The target is a DUF3194 domain-containing protein from the TACK group.

Target sequence: METVEDIGLPELTSEQIEELCSVAEEAARKHVLSKVSPKRIESLNISVETEGTKPVTITVDVEVSLSPIMKNFNVEKLADEAVKEAFSSVEKYLRELKCQSEK

Starting nanobody, numbered sequentially along the chain: QVQLVESGGGLVQAGGSLRLSCAASESTLSKYYIGWFRQAPGPEREFVATIHWEFGLMYYRNSVKGRFTISRDNAKNTVYLQMNNMKPEDTAVYYCAARRVGSTPDFDYGDYWGQGTQVTVSS

A model of the two together, with the target as the first chain:
């Protein structure tokens, strides 16, 4: 029973949820800035939403608006890449928590 | 080897709701994103939504955010796509896909695919 159904995380504290959101936001922002100069960014909005406590579901959204001079740049692809980087960082954080709690 | 079977497609009027199901084989799913793609008449299959099985990390295409919700049922090895406030442009064949988690997620690609289920939204 426990070997199959216990694949999720334990209930996260509000402090852990805040750290997870910070981790996601930092990773997404770092990725965008690694691809586009801050001078070319008109707006960068990163939102991380969490829902529930067991299981916790996590939604990351990245919206990027660039200077008109960047008219041929694929902004949607950049946002998608940033979300992927955020998920990689969040996954690493969660795996570390899971290892600590399972001993 | 993951085998995926979609169900729940059909005809719905604009503004209506429909729920798709994707049942996965008895393999371990903890290393996969499982999600949905759709193909309207035309050449390209387009990403809709995906969920990381183990951690519940979810990503949605912008055009469906707020209207569609992806979820999973761990006991049934099933992923669901709840589609609300449906529009004619949502008409497509919807495919369930599984992608093994690697060093970098790729939401435009799937390692394993279902056969697809038709969703038609009438105006």
């Amino acid at each position: 029973m426990e070997t199959v159904e216990d694949i999720g995380l334990p209930e996260l504290t509000s402090e852990q949820i805040e750290e997870l959101c910070s981790v996601a936001e930092e990773a997404a922002r770092k990725h965008v800035l690694s691809k586009v100069s801050p001078k070319r960014i008109e707006s960068l909005n990163i939102s991380v939403e969490t829902e529930g406590t067991k299981p916790v579901t996590i939604t990351v959204d990245v919206e990027v608006s660039l200077s008109p001079i960047m008219k041929n740049f694929n902004v949607e692809k950049l946002a998608d890449e940033a979300v992927k980087e955020a998920f990689s960082s969040v996954e690493k954080y969660l795996r570390e928590l899971k290892c600590q709690s399972e001993k | 080897q993951v085998q995926l079977v979609e169900s729940g497609g059909g005809l719905v009027q604009a503004g209506g709701s429909l729920r798709l199901s994707c049942a996965a084989s008895e393999s371990t799913l903890s290393k996969y994103y499982i999600g949905w793609f759709r193909q309207a008449p035309g050449p390209e299959r387009e990403f809709v939504a995906t969920i990381h099985w183990e951690f519940g990390l979810m990503y949605y295409r912008n055009s469906v955010k707020g209207r569609f919700t992806i979820s999973r049922d761990n006991a049934k090895n099933t992923v669901y796509l709840q589609m609300n406030n449906m529009k004619p442009e949502d008409t497509a064949v919807y495919y369930c896909a599984a992608r093994r988690v690697g060093s970098t997620p790729d939401f435009d690609y799937g390692d394993y695919w279902g056969q697809g289920t038709q969703v038609t939204v009438s105006s």

All structures and binding outcomes here are computational predictions, not experimental measurements.

## L57→R

What happens when the nanobody's CDR2 takes the mutation L57→R? The mutant ranks far lower than the starting design, which remains the template, our running best. The leucine rests against the target's I58, F87 and V90, a hydrophobic patch between strand and helix. With arginine, the model cannot place the nanobody reliably, probably because a charge is costly to bury there.

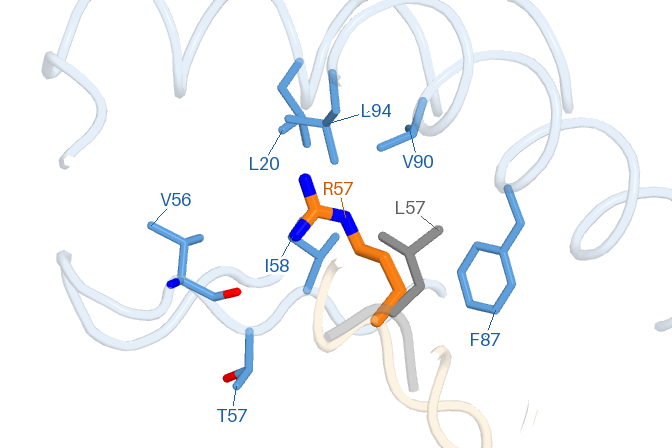
L57→R laid onto the template's pose near target I58, F87 and V90, with the old side chain gray, the new one orange and target residues blue. Only one of the repeated predictions is pictured each time, with dashes for its possible hydrogen bonds; the text goes by what most predictions agree on, which may be fewer bonds.

## E54→D and D106→W

How does the nanobody fare with E54→D in CDR2 and D106→W in CDR3? It is a poorer predicted binder. In the template, E54 forms salt bridges with target R95 and K98, and D106 with target K84. The mutant has no dependable placement. Aspartate may be too short to reach, and tryptophan has no charge to offer, but we cannot apportion the blame.

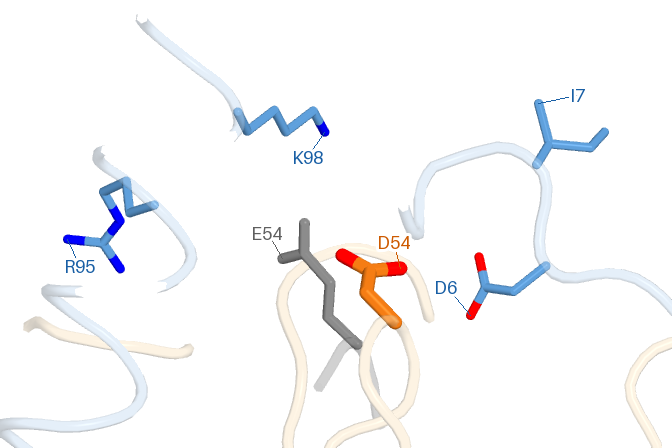
E54→D near target R95 and K98.

## H52→Y

What about H52→Y, also in CDR2? This mutant underperforms in silico. The histidine only grazes target E91, yet with tyrosine the binding geometry becomes uncertain. So faint a contact explains little, though the larger ring may crowd the neighbouring loop residues.

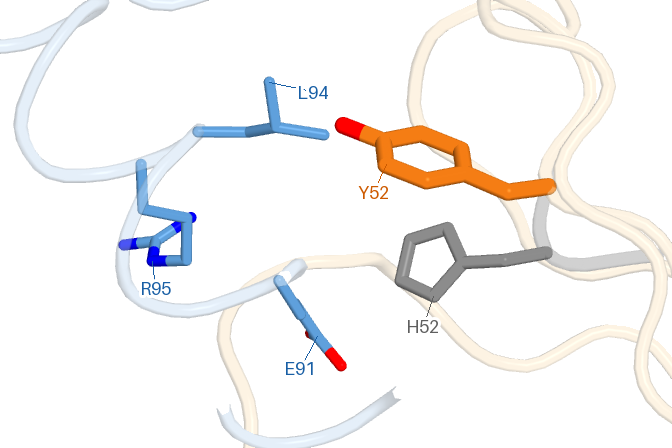
H52→Y near target E91, L94 and R95.

## M58→T and T104→S

Where do M58→T in CDR2 and T104→S in CDR3 take us? The mutant ranks far higher and becomes the template.

The nanobody's M58 lies against target T57 and hydrogen-bonds, backbone to backbone, with target I58. Threonine keeps this and adds a backbone bond to target V60 and a hydrogen bond to target T59. In CDR3, S104 brushes target K84 where T104 made no lasting contact, and F107 now reaches target V83. Threonine favors extended backbones, so longer strand pairing is a plausible cause, although the mutations arrive together and neither can claim the gain alone.

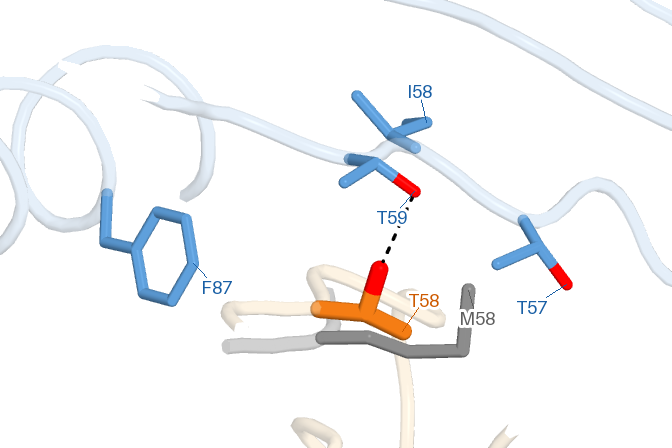
M58→T beside target T57, I58 and T59.

## Y109→G

What does Y109→G do in CDR3? It gives a better predicted binder, and the template now carries it along with T58 and S104. Neither tyrosine nor glycine holds a contact with the target, so contacts do not explain the gain. Perhaps glycine lets the loop settle more comfortably.

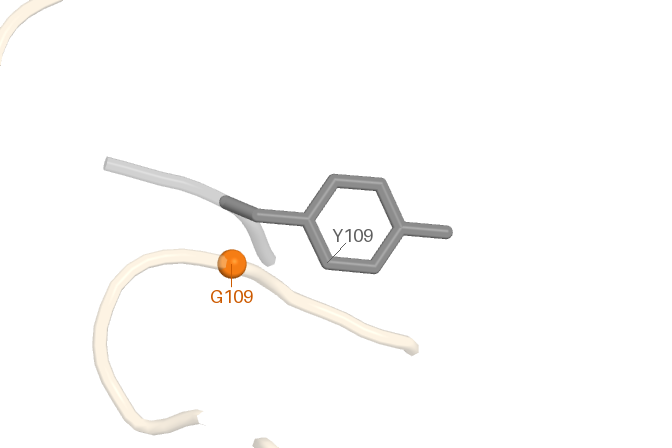
Y109→G, with no target residue close enough to be drawn.

## I34→M

And I34→M, in CDR1? The mutant ranks worse and is set aside. Neither side chain engages the target, but other positions respond. The nanobody's R72 loses its hydrogen bond to the backbone of target V56, and its P105 leaves target F87 and S88. New contacts form between nanobody N74 and target I7, and between nanobody F107 and target D80. Position 34 usually faces the nanobody's core, so repacking there may disturb the loops.

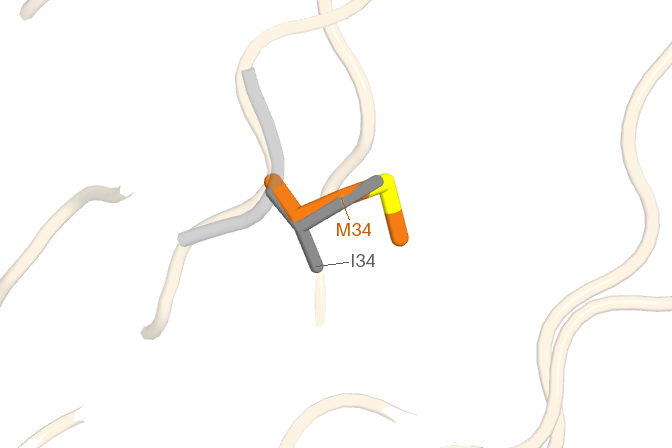
I34→M, with no target residue near enough to appear.

## L57→R and D108→H

What if the current template takes L57→R together with D108→H in CDR3? It ranks far lower. The template's L57 covers target I58, F87 and V90, and its D108 forms a salt bridge with target K84. The mutant cannot be positioned with any certainty. Arginine alone had a similar effect earlier and could account for this, leaving the cost of histidine unknown.

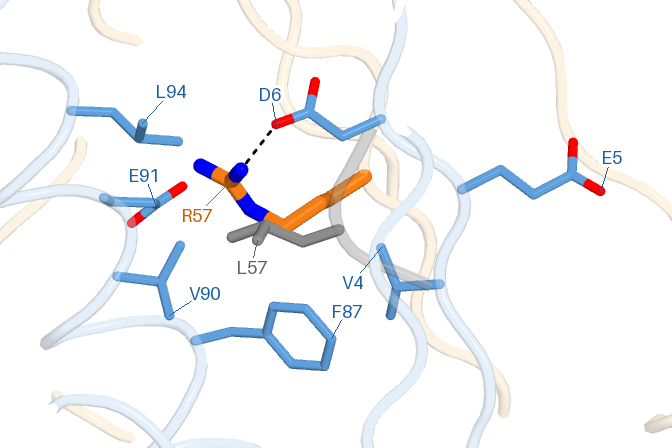
L57→R near target F87, V90, E91 and L94.

## V101→P

How does V101→P in CDR3 compare? It ranks about level with the template, which stays unchanged. Valine only skims target E91, whereas proline sits against it. The nanobody's Y33 also gains packing and a hydrogen bond with that glutamate, and its E54 meets target G8. Meanwhile, nanobody T58 loses its packing with target T57 and its hydrogen bond to target T59, and nanobody P105 leaves target K84. The gains and losses appear to cancel.

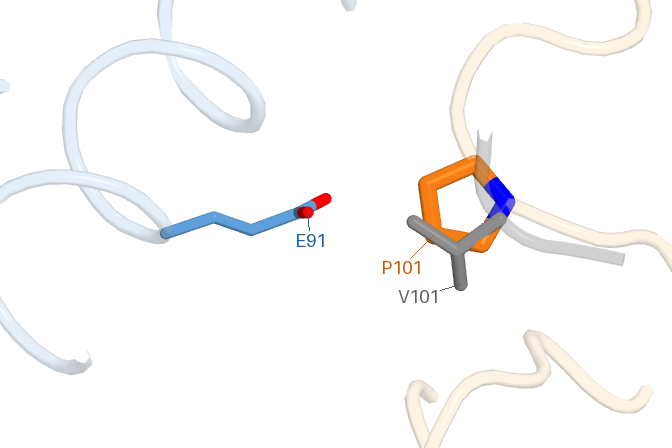
V101→P beside target E91.

## G56→H and F107→E

What follows from G56→H in CDR2 with F107→E in CDR3? The mutant is a far poorer predicted binder. Histidine keeps glycine's backbone bond to target I58 and touches target P55, while nanobody V101 gains contact with target E91. However, nanobody T58 parts from target T57, and R72 from target P55 and V56.

The nanobody's F107 had covered target V83, K84 and F87, and glutamate holds none of them, despite a charge that complements lysine. Crowding at the strand and loss of hydrophobic cover on the helix could both contribute.

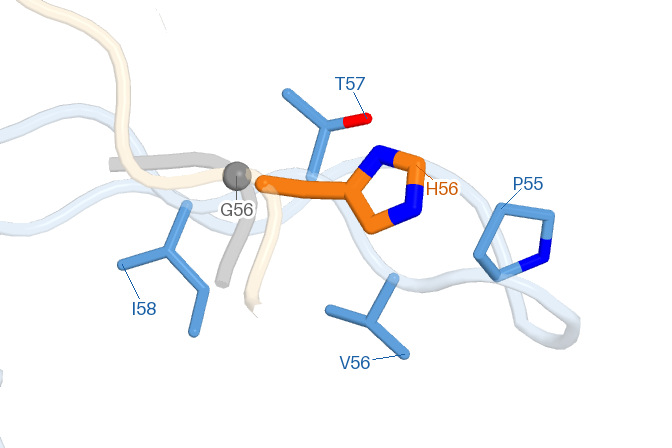
G56→H near target P55, V56, T57 and I58.

## G56→A and D106→L

What do we get from G56→A in CDR2 and D106→L in CDR3? The pair underperforms in silico. Alanine preserves the backbone bond to target I58, but leucine gives up the salt bridge to target K84 and finds no substitute. The nanobody's T58, R72 and P105 lose contacts with target T57, V56 and F87 respectively, while its F107 picks up target D80. The missing charge, the added methyl group or both may be responsible.

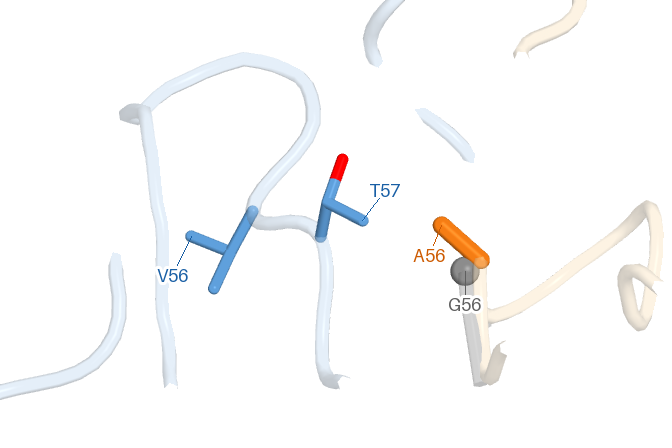
G56→A beside target V56 and T57.

## G56→D

How does G56→D do by itself? It ranks far worse. Aspartate retains the backbone bond to target I58 and even adds packing and a hydrogen bond with target T57. But the nanobody moves on the target: its T58, Y59 and R72 lose their packing with target T57, D80 and P55 respectively, while its N74 meets target I7.

Whether histidine, alanine or aspartate replaces G56, the nanobody's T58 parts from target T57. This suggests that position 56 needs glycine's small size or backbone freedom.

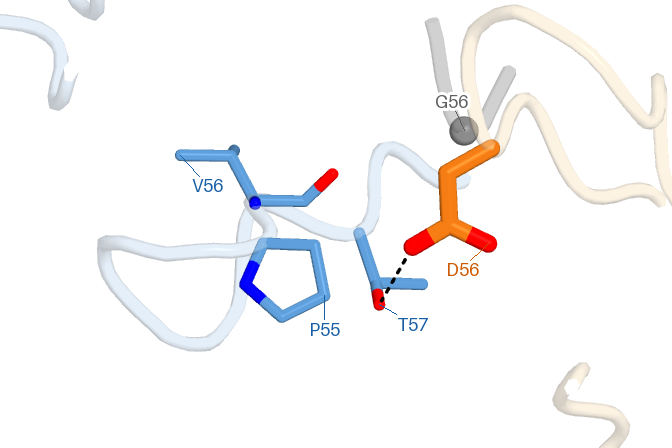
G56→D near target P55, V56 and T57.

## T58→L

What is the effect of T58→L in CDR2? The mutant ranks far lower. Leucine, like methionine before it, lies against target T57 and bonds to the backbone of target I58, but lacks threonine's bonds to target T59 and V60. The nanobody's R72 also loses its bond to target V56, and its F107 leaves target V83. A larger, purely hydrophobic side chain seems to support less of the strand pairing.

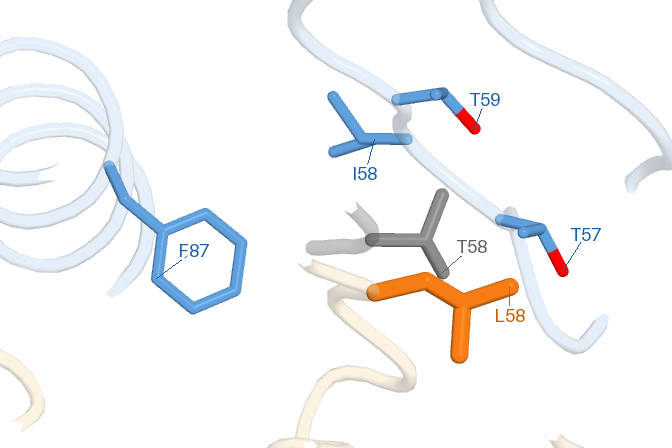
T58→L beside target T57, I58 and T59.

## T58→R

And if the mutation is T58→R? The result is a much poorer predicted binder. Arginine keeps threonine's contacts with target T57, I58, T59 and V60, and adds a salt bridge to target E51. The losses lie elsewhere: nanobody R72 leaves target P55 and V56, and nanobody P105 leaves target S88. The strand's hydrogen bonds are apparently not enough, and a long side chain may unsettle the surrounding fit.

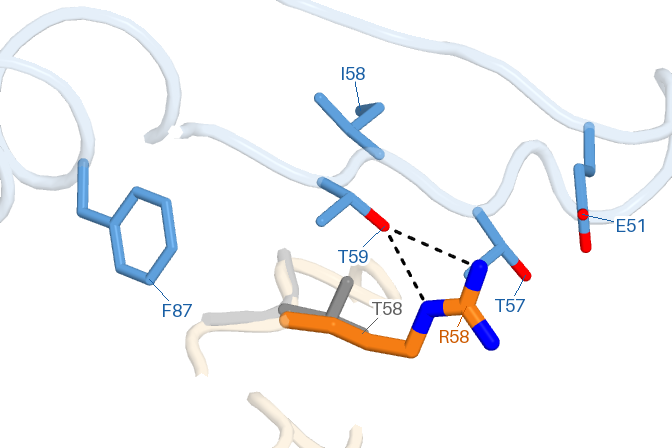
T58→R near target E51, T57, I58 and T59.

## S103→G and F107→P

What comes of S103→G and F107→P, both in CDR3? Together they underperform in silico by a wide margin. Glycine drops serine's faint contact with target S88. Proline touches target D80 but abandons the phenylalanine's site on target V83, K84 and F87.

The nanobody's D108 also loses its salt bridge to target K84, its P105 leaves target S88, and its R72 loses the bond to target V56, although N74 gains target I7. Losing the aromatic ring is a likely cause, but either mutation could reshape the loop.

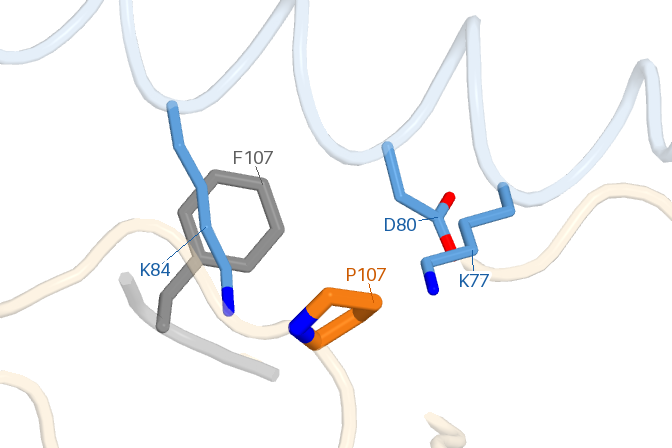
F107→P near target K77, D80 and K84, with the template laid onto the mutant's pose.

## Y33→R and L57→S

How do Y33→R in CDR1 and L57→S in CDR2 fare together? They rank far worse than the template. The nanobody's Y33 and L57 both lean on target F87, with L57 also reaching target I58 and V90. After the mutations, the model finds no convincing way to seat the nanobody. Their effects cannot be separated, but serine, like arginine earlier at position 57, is a polar residue facing a patch that seems to need hydrophobic cover.

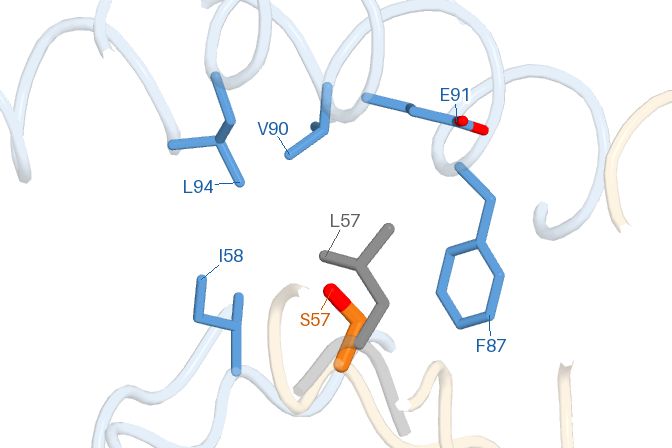
L57→S laid onto the template's pose near target I58, F87 and V90.

## E54→Y and F107→M

What should we expect from E54→Y in CDR2 with F107→M in CDR3? This mutant ranks far lower. Tyrosine trades the salt bridges with target R95 and K98 for packing against target P10 and K98. Methionine, though hydrophobic, keeps none of phenylalanine's hold on target V83, K84 and F87.

The nanobody settles differently: its T58, Y59 and Y60 lose packing with target T57, D80 and T59 respectively, and its N74 bonds to the backbone of target I7. Lost charge pairing and the missing flat ring may both matter.

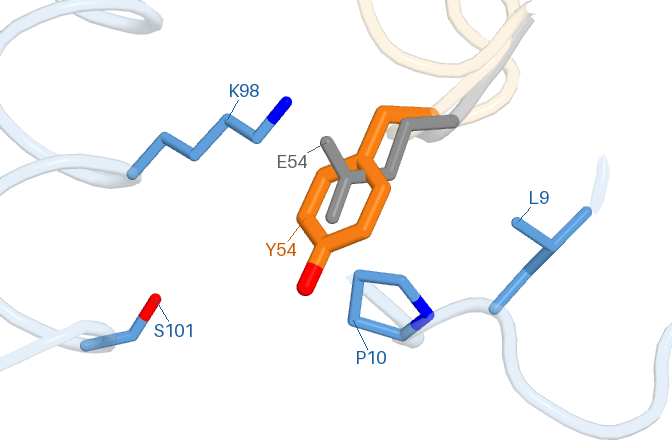
E54→Y near target L9, P10 and K98, with the template laid onto the mutant's pose.

## T58→N

What does T58→N bring to CDR2? It makes a far poorer predicted binder. Asparagine keeps the hydrogen bonds to target I58, T59 and V60, but leans on target T59 instead of T57, and the nanobody's R72 again loses its bond to target V56.

The leucine, arginine and asparagine mutants all lose that bond, and these side chains all lack threonine's branch at the beta carbon, as does methionine. We can infer that threonine's compact, strand-favoring shape matters beyond its polarity.

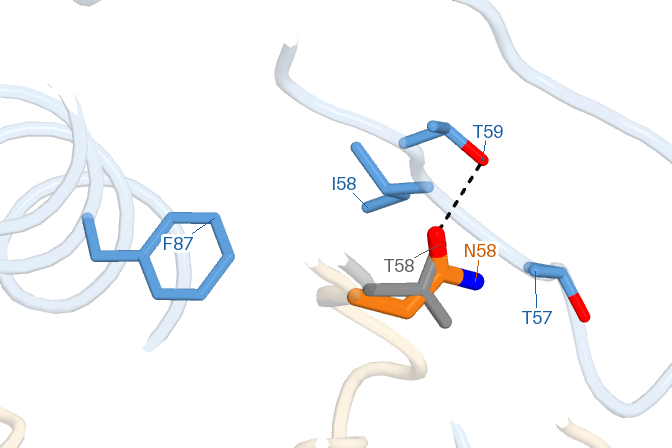
T58→N beside target T57, I58 and T59.

## What the predictions favor

The best design carries M58→T, T104→S and Y109→G. It ranks far higher than the starting nanobody, and the model is confident of its interface.

Final sequence: QVQLVESGGGLVQAGGSLRLSCAASESTLSKYYIGWFRQAPGPEREFVATIHWEFGLTYYRNSVKGRFTISRDNAKNTVYLQMNNMKPEDTAVYYCAARRVGSSPDFDGGDYWGQGTQVTVSS

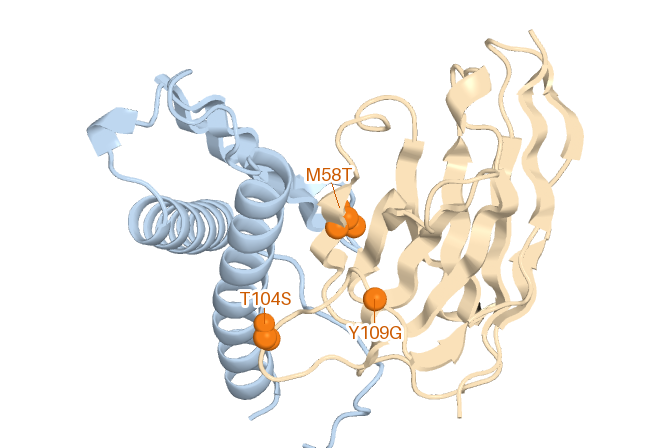
The final complex, with the target pale blue, the nanobody pale orange and the side chains that differ from the start as orange spheres.

So what does this target want from a binder? The predictions favor a CDR2 that pairs with the target's strand at I58 and V60, with glycine at nanobody position 56 and threonine at 58. The nanobody's framework supports this through Y60 on target T59, K65 on target D61, and R72 on target P55 and V56.

They also favor hydrophobic cover around target F87, supplied by the nanobody's L57, Y33, Y59, P105 and F107, with its F55 against target L9 and L94. Acidic side chains meet the basic residues of the target's helix: nanobody E54 pairs with R95 and K98, and nanobody D106 and D108 with K84. The evidence is firmest for the nanobody's G56, L57 and T58, since its Y33, E54, D106, F107 and D108 change only in pairs, and the other contacting residues just named are never mutated.

In the nanobody, the predictions favor keeping H52, I34 and the new G109, although they make little or no contact. They argue against polar residues at 57, added side chains at 56, longer side chains at 58 and losing the aromatic ring at 107. A new hydrogen bond or salt bridge is no reason to accept a mutation that loosens the fit around it.